Fitting a nanobody to a PTS sugar transporter subunit IIA

How does a binder hold a surface where greasy side chains lie among charged and polar ones? The site on this PTS sugar transporter subunit IIA, from an unclassified Phyllobacterium, mixes leucines and isoleucines with histidines, arginine and acidic residues. Covering the nonpolar groups releases water, but burying a polar group without a partner costs energy. All structures and binding effects here are computed predictions, not measurements.

The target sequence, possibly one domain of the protein: MKLNDYIRPDNVAIDLNAVTKSHLFQLLAAKAALITKVPGDEIQRALLKREELGSTGIGHGVAIPHTRMGGIETPTAILVRLRQPIDFDSIDEAPVDIMLMLLTPTTEPNQHLNVLACFSRRLGAAGVLGRMRSATTARALHDCIASKA

The starting nanobody: QVQLVESGGGSVQAGGSLRLSCAASGKTSGILIWGWFRQAPGKEREGVAALLPLVVETYYADSVKGRFTVSLDNAKNTVYLQMNSLKPEDTALYYCAATRRLSDEVFALELYDYWGQGTQVTVSA

The predicted pose of the binder on its target:
């Protein structure tokens, strides 16, 4: 599976100014609406509904908010690094500065797990988070997750 | 790291129920999959149930689907396996397992980094 198929360089933001979890979901939903043409309030509602079941913060300052939705034709990701870490109720209680939002189609029951596993494996690779936190441009941030260099 | 201790095994007649517990201690933050496995005498270790908190999903071997339920109590760092309608072929040593990796191959033995010592379940006819 190639991660470039799911995250375009245009869908990466560096130093995003989100101040709370709720504010972040509002910003992510607005960006996702432009990409997917699904109404932003539907995206925001779906992301929050999943988050209510338990935080999507997976530790080490990383969260992967995600939901399956109708109207999504292919897995769609948005990657952001926040200007300042925010409280996210992560499983290790660390604040989050790296956010990968993932929207997946409802048509295949295991597609979301397969894509999430690919991103999780990449984010856990040695040195990747360090390089993401040192990136100075959105393109450099994208390259950390989408390429091996 | 992570230490896993199973309890709740024992002997029961066919049709009965047992609830296994797996108490986790150590650096349990970051566990992405909790699994239950079993090994019957003369057979290879096999997956029984898996719980994936990130996606809020559970998976079951076909042989136990509908009879077994896996659950997690985050406050107690304890994973449970509720076993109903037990059959003699469920007789096995049951293991709790955990991993910090996410995979769609949820019953692959090599996926799991942490294992308990096992608890015996014996189901008599």

Numbering is sequential along each chain, with no antibody scheme applied. Each step makes one or two swaps in the binder and is compared with the incumbent, the best design so far.

Step 1. Could Ser29His + Leu102His, in CDR1 and CDR3, cost the binder some of its grip?

Result: Yes, the predicted grip loosens sharply, and no reliable pose emerges. In the incumbent, Ser29 rests against target Ile91 and Asp92, and Leu102 against target Leu113, Leu116 and Ala117. A polar ring plausibly suits that greasy helical patch poorly, but either swap could be responsible. Neither is kept.

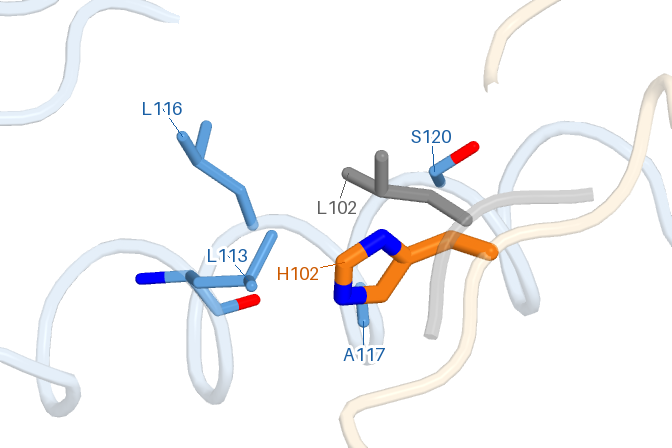
Leu102His overlaid on the earlier pose near Leu113, Leu116 and Ala117, with the old side chain gray, the new one orange and target residues blue. Throughout, dashed lines are the polar contacts of just the one model drawn; a bond that most other predictions lack is treated as absent in the text.

Step 2. What is the expected binding outcome of Gly30His, in CDR1?

Result: Probably unchanged binding. Gly30 only grazes target Ile91, whereas the histidine lies against target His60 and Asp92. There is evidently room for a ring, but these polar contacts may just repay the cost of shedding water. The incumbent stays.

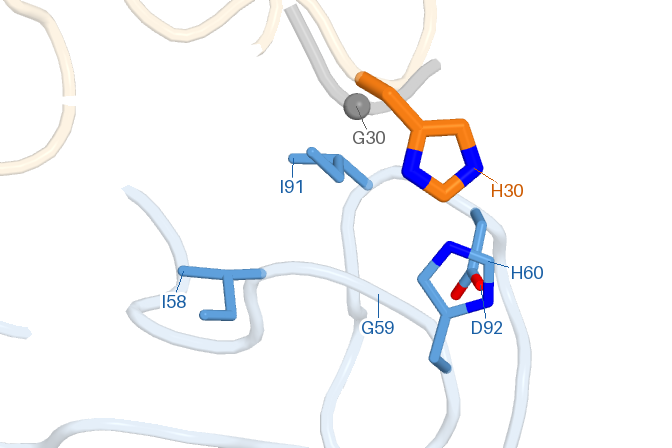
Gly30His beside target His60, Ile91 and Asp92.

Step 3. Would you expect Gly30Phe, in CDR1, to help this binder engage the target?

Result: Yes, it is predicted to help. Where glycine hardly reached the target, Phe30 nestles against target Ile58, Gly59, His60, Val62, Leu123, Gly124 and Leu129, and forms a backbone-to-backbone hydrogen bond with Ile58. A nonpolar ring probably suits this largely hydrophobic pocket better than histidine does.

The rest of the interface adjusts. Binder Ser29 gains contact with target Gly59, while binder Leu52 leaves target Leu113, binder Val55 leaves target His112, and binder Glu57 loses its salt bridge to target Arg68. The Phe30 design becomes the incumbent.

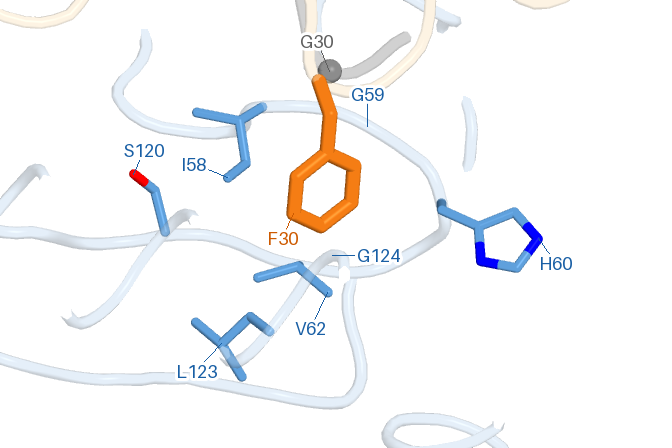
Gly30Phe, with the old binder overlaid on the new pose, among target Ile58, His60, Val62 and Leu123.

Step 4. Will the target be bound less tightly after Leu32Asn, in CDR1?

Result: Yes, far less tightly in the prediction, which cannot place the binder with confidence. Leu32 leans on target Ile58, the same residue that Phe30 engages. Asparagine is of similar size but polar, so it likely makes a poor cover for an isoleucine. Leu32 stays.

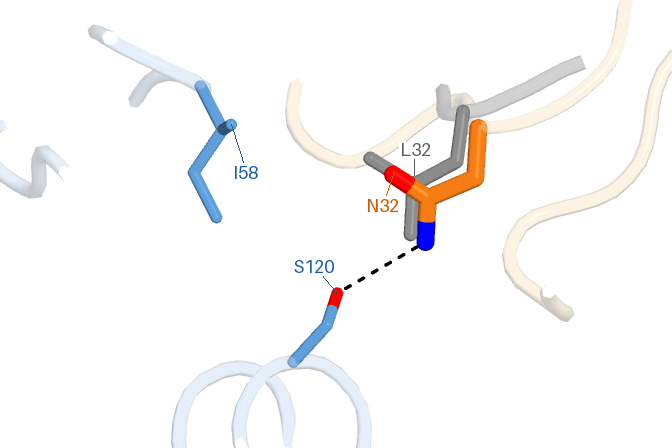
Leu32Asn near target Ile58 and Ser120.

Step 5. Can you tell whether Leu54Pro + Leu102Met, in CDR2 and CDR3, damages the interface?

Result: Yes, predicted binding suffers badly, and the pose becomes uncertain. Leu54 hydrogen-bonds through its backbone to target Arg50 and His66 and presses against Thr56, Ile58 and His66. Proline has no backbone NH and restricts the loop's shape. Methionine keeps position 102 greasy but is more flexible than leucine. The two effects cannot be separated, and both swaps are dropped.

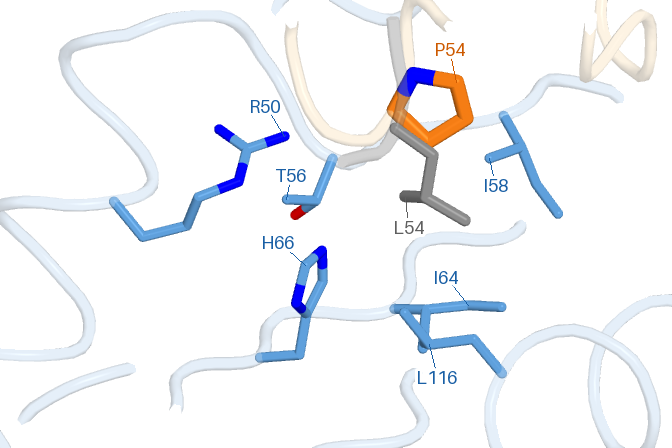
Leu54Pro overlaid on the earlier pose near target Arg50, Thr56, Ile58 and His66.

Step 6. Could Leu102Val, in CDR3, cost the binder some of its hold?

Result: Yes, the computed hold weakens greatly, leaving no trustworthy pose. Valine is hydrophobic too, but it is shorter and branches nearer the backbone, so it may fail to span target Leu113, Leu116 and Ala117. Leucine's shape seems to matter here, which is also consistent with the paired swaps to histidine and methionine. Leu102 stays.

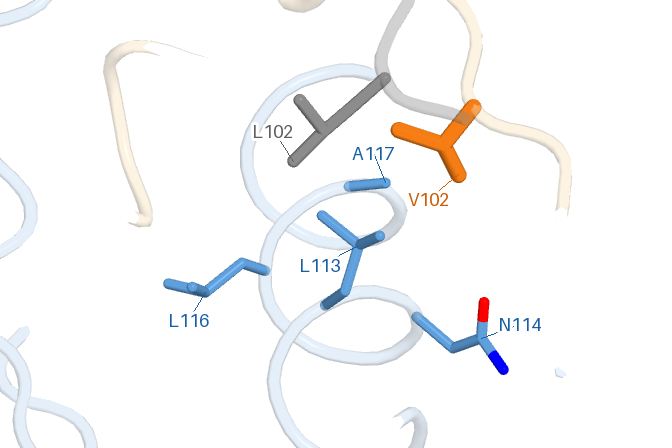
Leu102Val facing target Leu113, Leu116 and Ala117.

Step 7. What is the expected binding outcome of Val55Ala, in CDR2?

Result: Probably much diminished binding, with no dependable pose. In the incumbent, Val55 sits against target Leu113. Alanine lacks valine's two methyl branches, and losing them may open a gap beside that leucine. The swap is discarded.

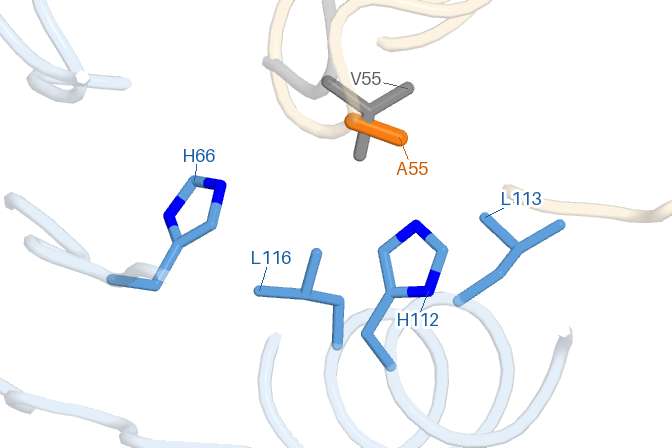
Val55Ala near target His112, Leu113 and Leu116.

Step 8. Would you expect Val55Asn, in CDR2, to help the binder engage?

Result: No, it is predicted to hinder engagement severely, and the binder again has no settled placement. Asparagine offers more bulk than alanine, but brings a polar amide to target Leu113. Together the two variants suggest that position 55 needs both volume and nonpolar character. Val55 stays.

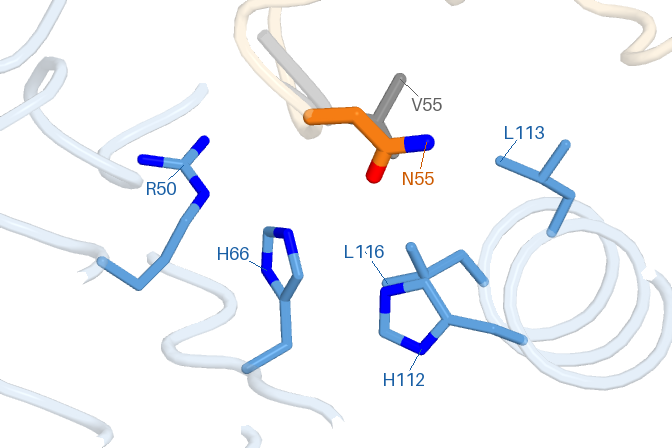
Val55Asn near target His66, His112 and Leu113.

Step 9. Will the target be bound less tightly after Leu54Ser, in CDR2?

Result: Yes, it is modelled as bound much less tightly, without a credible pose. Serine could in principle keep the backbone hydrogen bonds to target Arg50 and His66, but it cannot match leucine's coverage of Thr56, Ile58 and His66. That points to a role for the side chain itself, and Leu54 is retained.

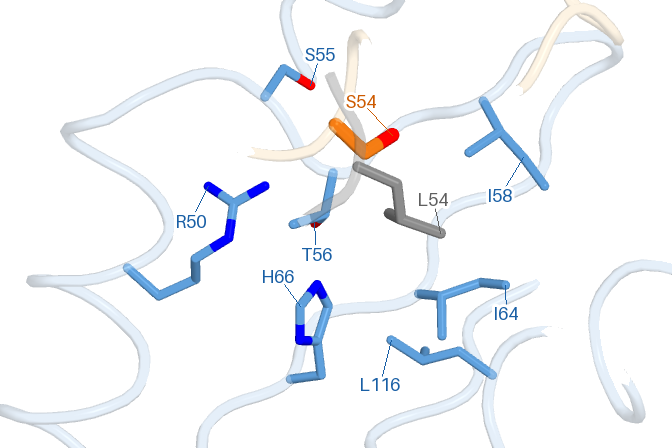
Leu54Ser overlaid on the earlier pose near target Arg50, Thr56, Ile58 and His66.

Step 10. Can you tell whether Leu54Gly, in CDR2, damages the interface?

Result: Yes, binding is expected to suffer heavily, and no pose is convincing. Glycine removes the side chain and loosens the backbone. As with serine, and perhaps proline, the likely trouble is losing a leucine that both fills space against target Ile58 and steadies the backbone for hydrogen bonding. The incumbent stands.

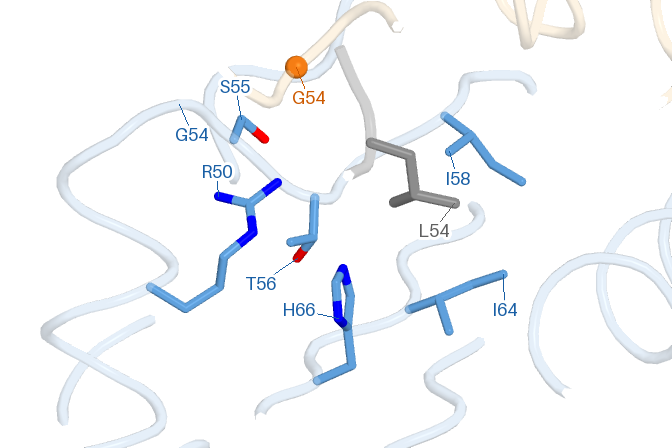
Leu54Gly overlaid on the earlier pose near target Arg50, Ile58 and His66.

Step 11. Could Ser29Gly + Glu105Lys, in CDR1 and CDR3, cost the binder some of its grip?

Result: No, the predicted grip tightens greatly. Ser29 lay against target Gly59 and His60, while Gly29 only brushes those two, Ile58 and Asp92. Position 105 makes no lasting target contact with either side chain. The contacts do not explain the gain. Glycine might ease the backbone next to Phe30, or the charge reversal might act at a distance, but neither swap can be credited alone. Both enter the new incumbent.

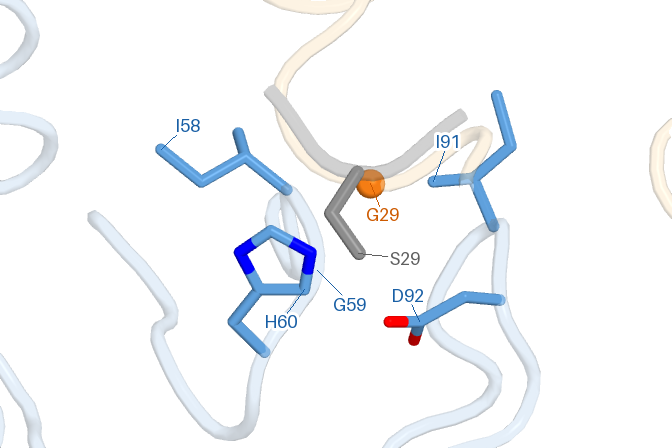
Ser29Gly beside target Ile58, Gly59, His60 and Asp92.

Step 12. What is the expected binding outcome of Ser103Lys, in CDR3?

Result: Probably much diminished binding. Serine and lysine alike only skim target Leu113, yet binder Asp104 loses its contact with Leu113 and binder Leu54 stops packing against target His66. The long, charged side chain may disturb the loop and shift how the binder sits. Ser103 stays.

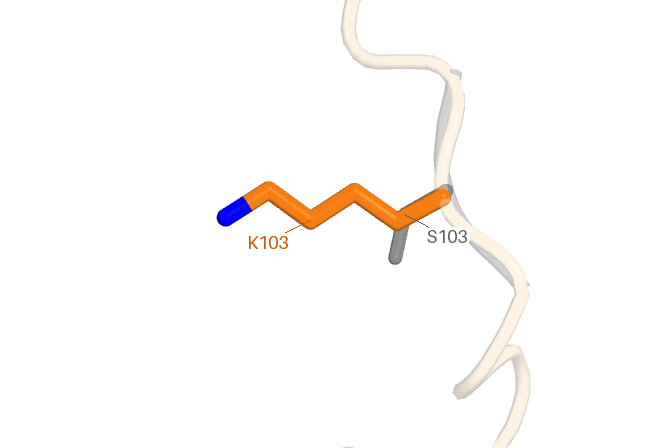
Ser103Lys, with no target residue close enough to be drawn.

Step 13. Would you expect Glu57Thr, in CDR2, to help the binder engage?

Result: No, predicted engagement seems unaffected. Glu57 lost its salt bridge when Phe30 arrived and has no persistent target partner in the incumbent. Threonine finds none either, which probably explains why removing the charge matters so little. The swap is not adopted.

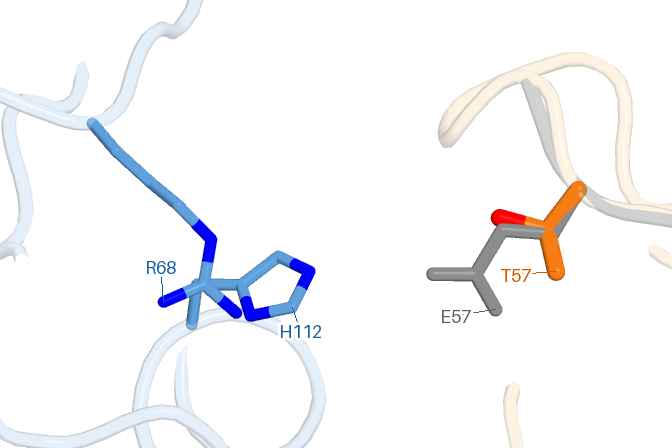
Glu57Thr near target Arg68 and His112.

Step 14. Will the target be bound less tightly after Phe30Arg, in CDR1?

Result: Yes, far less tightly by prediction. Arg30 touches and hydrogen-bonds to target His60, but gives up the backbone bond to Ile58 and the packing against Ile58, Gly59, Val62, Leu123 and Gly124. Elsewhere, binder Val55 and Glu57 regain target His112, by packing and a hydrogen bond respectively, while binder Asp104 leaves target Leu113. The new polar contacts apparently cannot make up for vacating the pocket, so Phe30 stays.

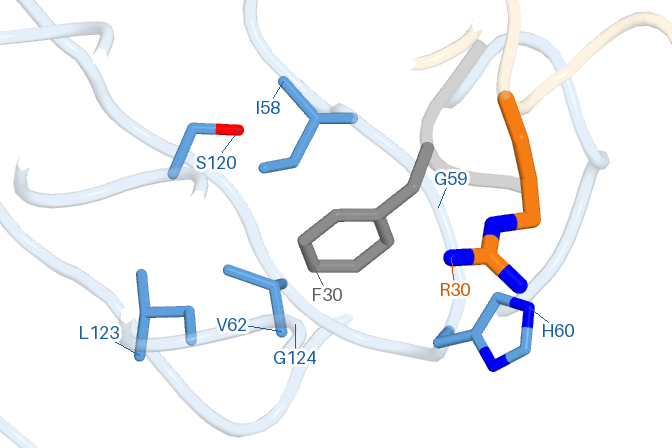
Phe30Arg among target Ile58, His60, Val62 and Leu123.

Step 15. Can you tell whether Phe30Asp + Arg100Phe, in CDR1 and CDR3, damages the interface?

Result: Yes, modelled binding suffers greatly, and the pose is in doubt. Aspartate puts a small, charged group where the ring filled a mostly nonpolar pocket, while Arg100 had only a glancing contact with target His60. Losing Phe30 is a plausible cause given the arginine result, though Arg100Phe may contribute. Neither is kept.

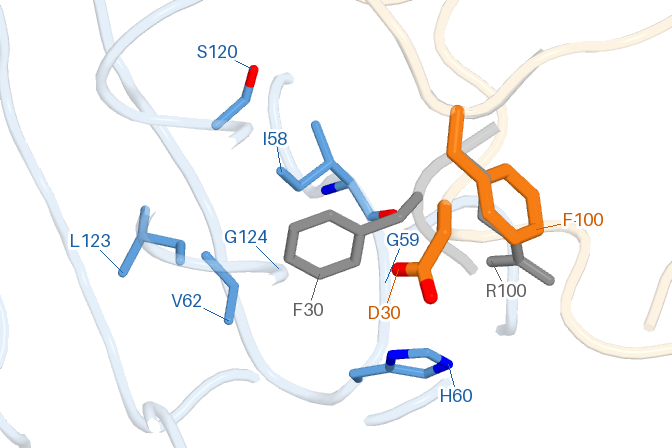
Phe30Asp, from Phe30Asp + Arg100Phe, overlaid on the earlier pose near target Ile58, Val62 and Leu123.

Step 16. Could Ile33Gly, in CDR1, cost the binder some of its hold?

Result: No, the computed hold tightens. Neither isoleucine nor glycine makes sustained contact with the target, so the contacts offer no explanation. Extra freedom may let the loop carrying Phe30 and Leu32 settle better, but that is conjecture. The swap is carried forward.

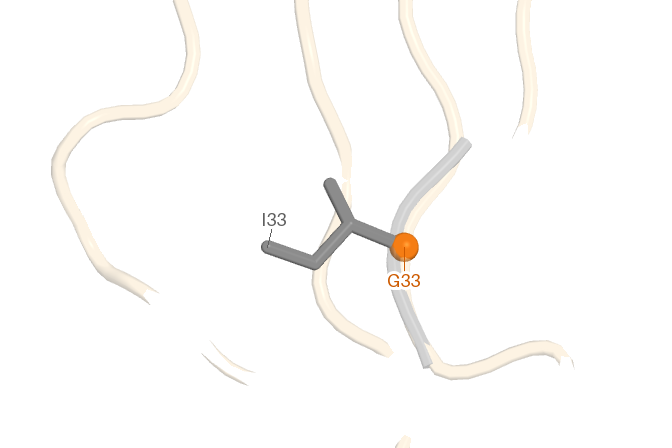
Ile33Gly, with no target residue close enough to be drawn.

The best design overall carries Ser29Gly + Gly30Phe + Ile33Gly + Glu105Lys. It is predicted to bind far better than the starting nanobody, and its interface is modelled with confidence.

Its sequence: QVQLVESGGGSVQAGGSLRLSCAASGKTGFILGWGWFRQAPGKEREGVAALLPLVVETYYADSVKGRFTVSLDNAKNTVYLQMNSLKPEDTALYYCAATRRLSDKVFALELYDYWGQGTQVTVSA

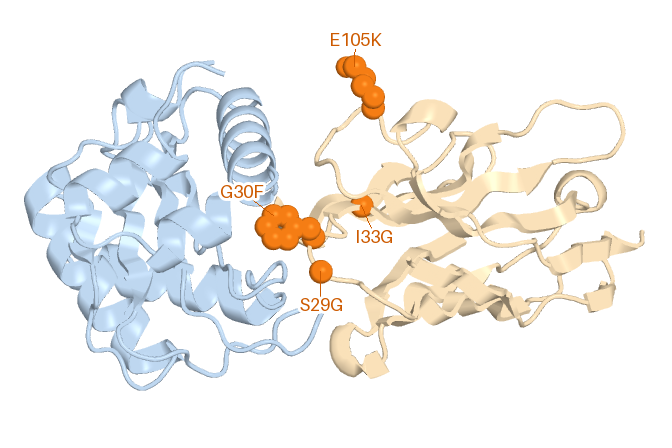
The whole final complex, with the target pale blue, the binder pale orange and side chains that differ from the start as orange spheres.

What, then, does this target want? The predictions favor well-fitted nonpolar side chains from all three binder loops. In CDR1, phenylalanine at 30 fills the pocket around target Ile58, Val62 and Leu123, with leucine at 32 also covering Ile58. In CDR2, leucine at 54 meets target Thr56, Ile58 and His66, and valine at 55 meets Leu113. In CDR3, leucine at 102 spans target Leu113, Leu116 and Ala117. Binder backbone hydrogen bonds complete the fit, from 30 to target Ile58, from 53 and 54 to Arg50, and from 54 to His66.

Other modelled contacts go untested: binder Val56 with target Arg50 and Leu53, binder Asp104 with target Leu113, and framework Asn74 with target Ile91 and the backbone of Asp89. The predictions also favor glycine at binder position 33 and the pairing of Gly29 with Lys105, for reasons that remain unclear, while position 57 accepts glutamate or threonine. They weigh against shrinking the nonpolar anchors, making them polar or charged, or placing lysine at 103.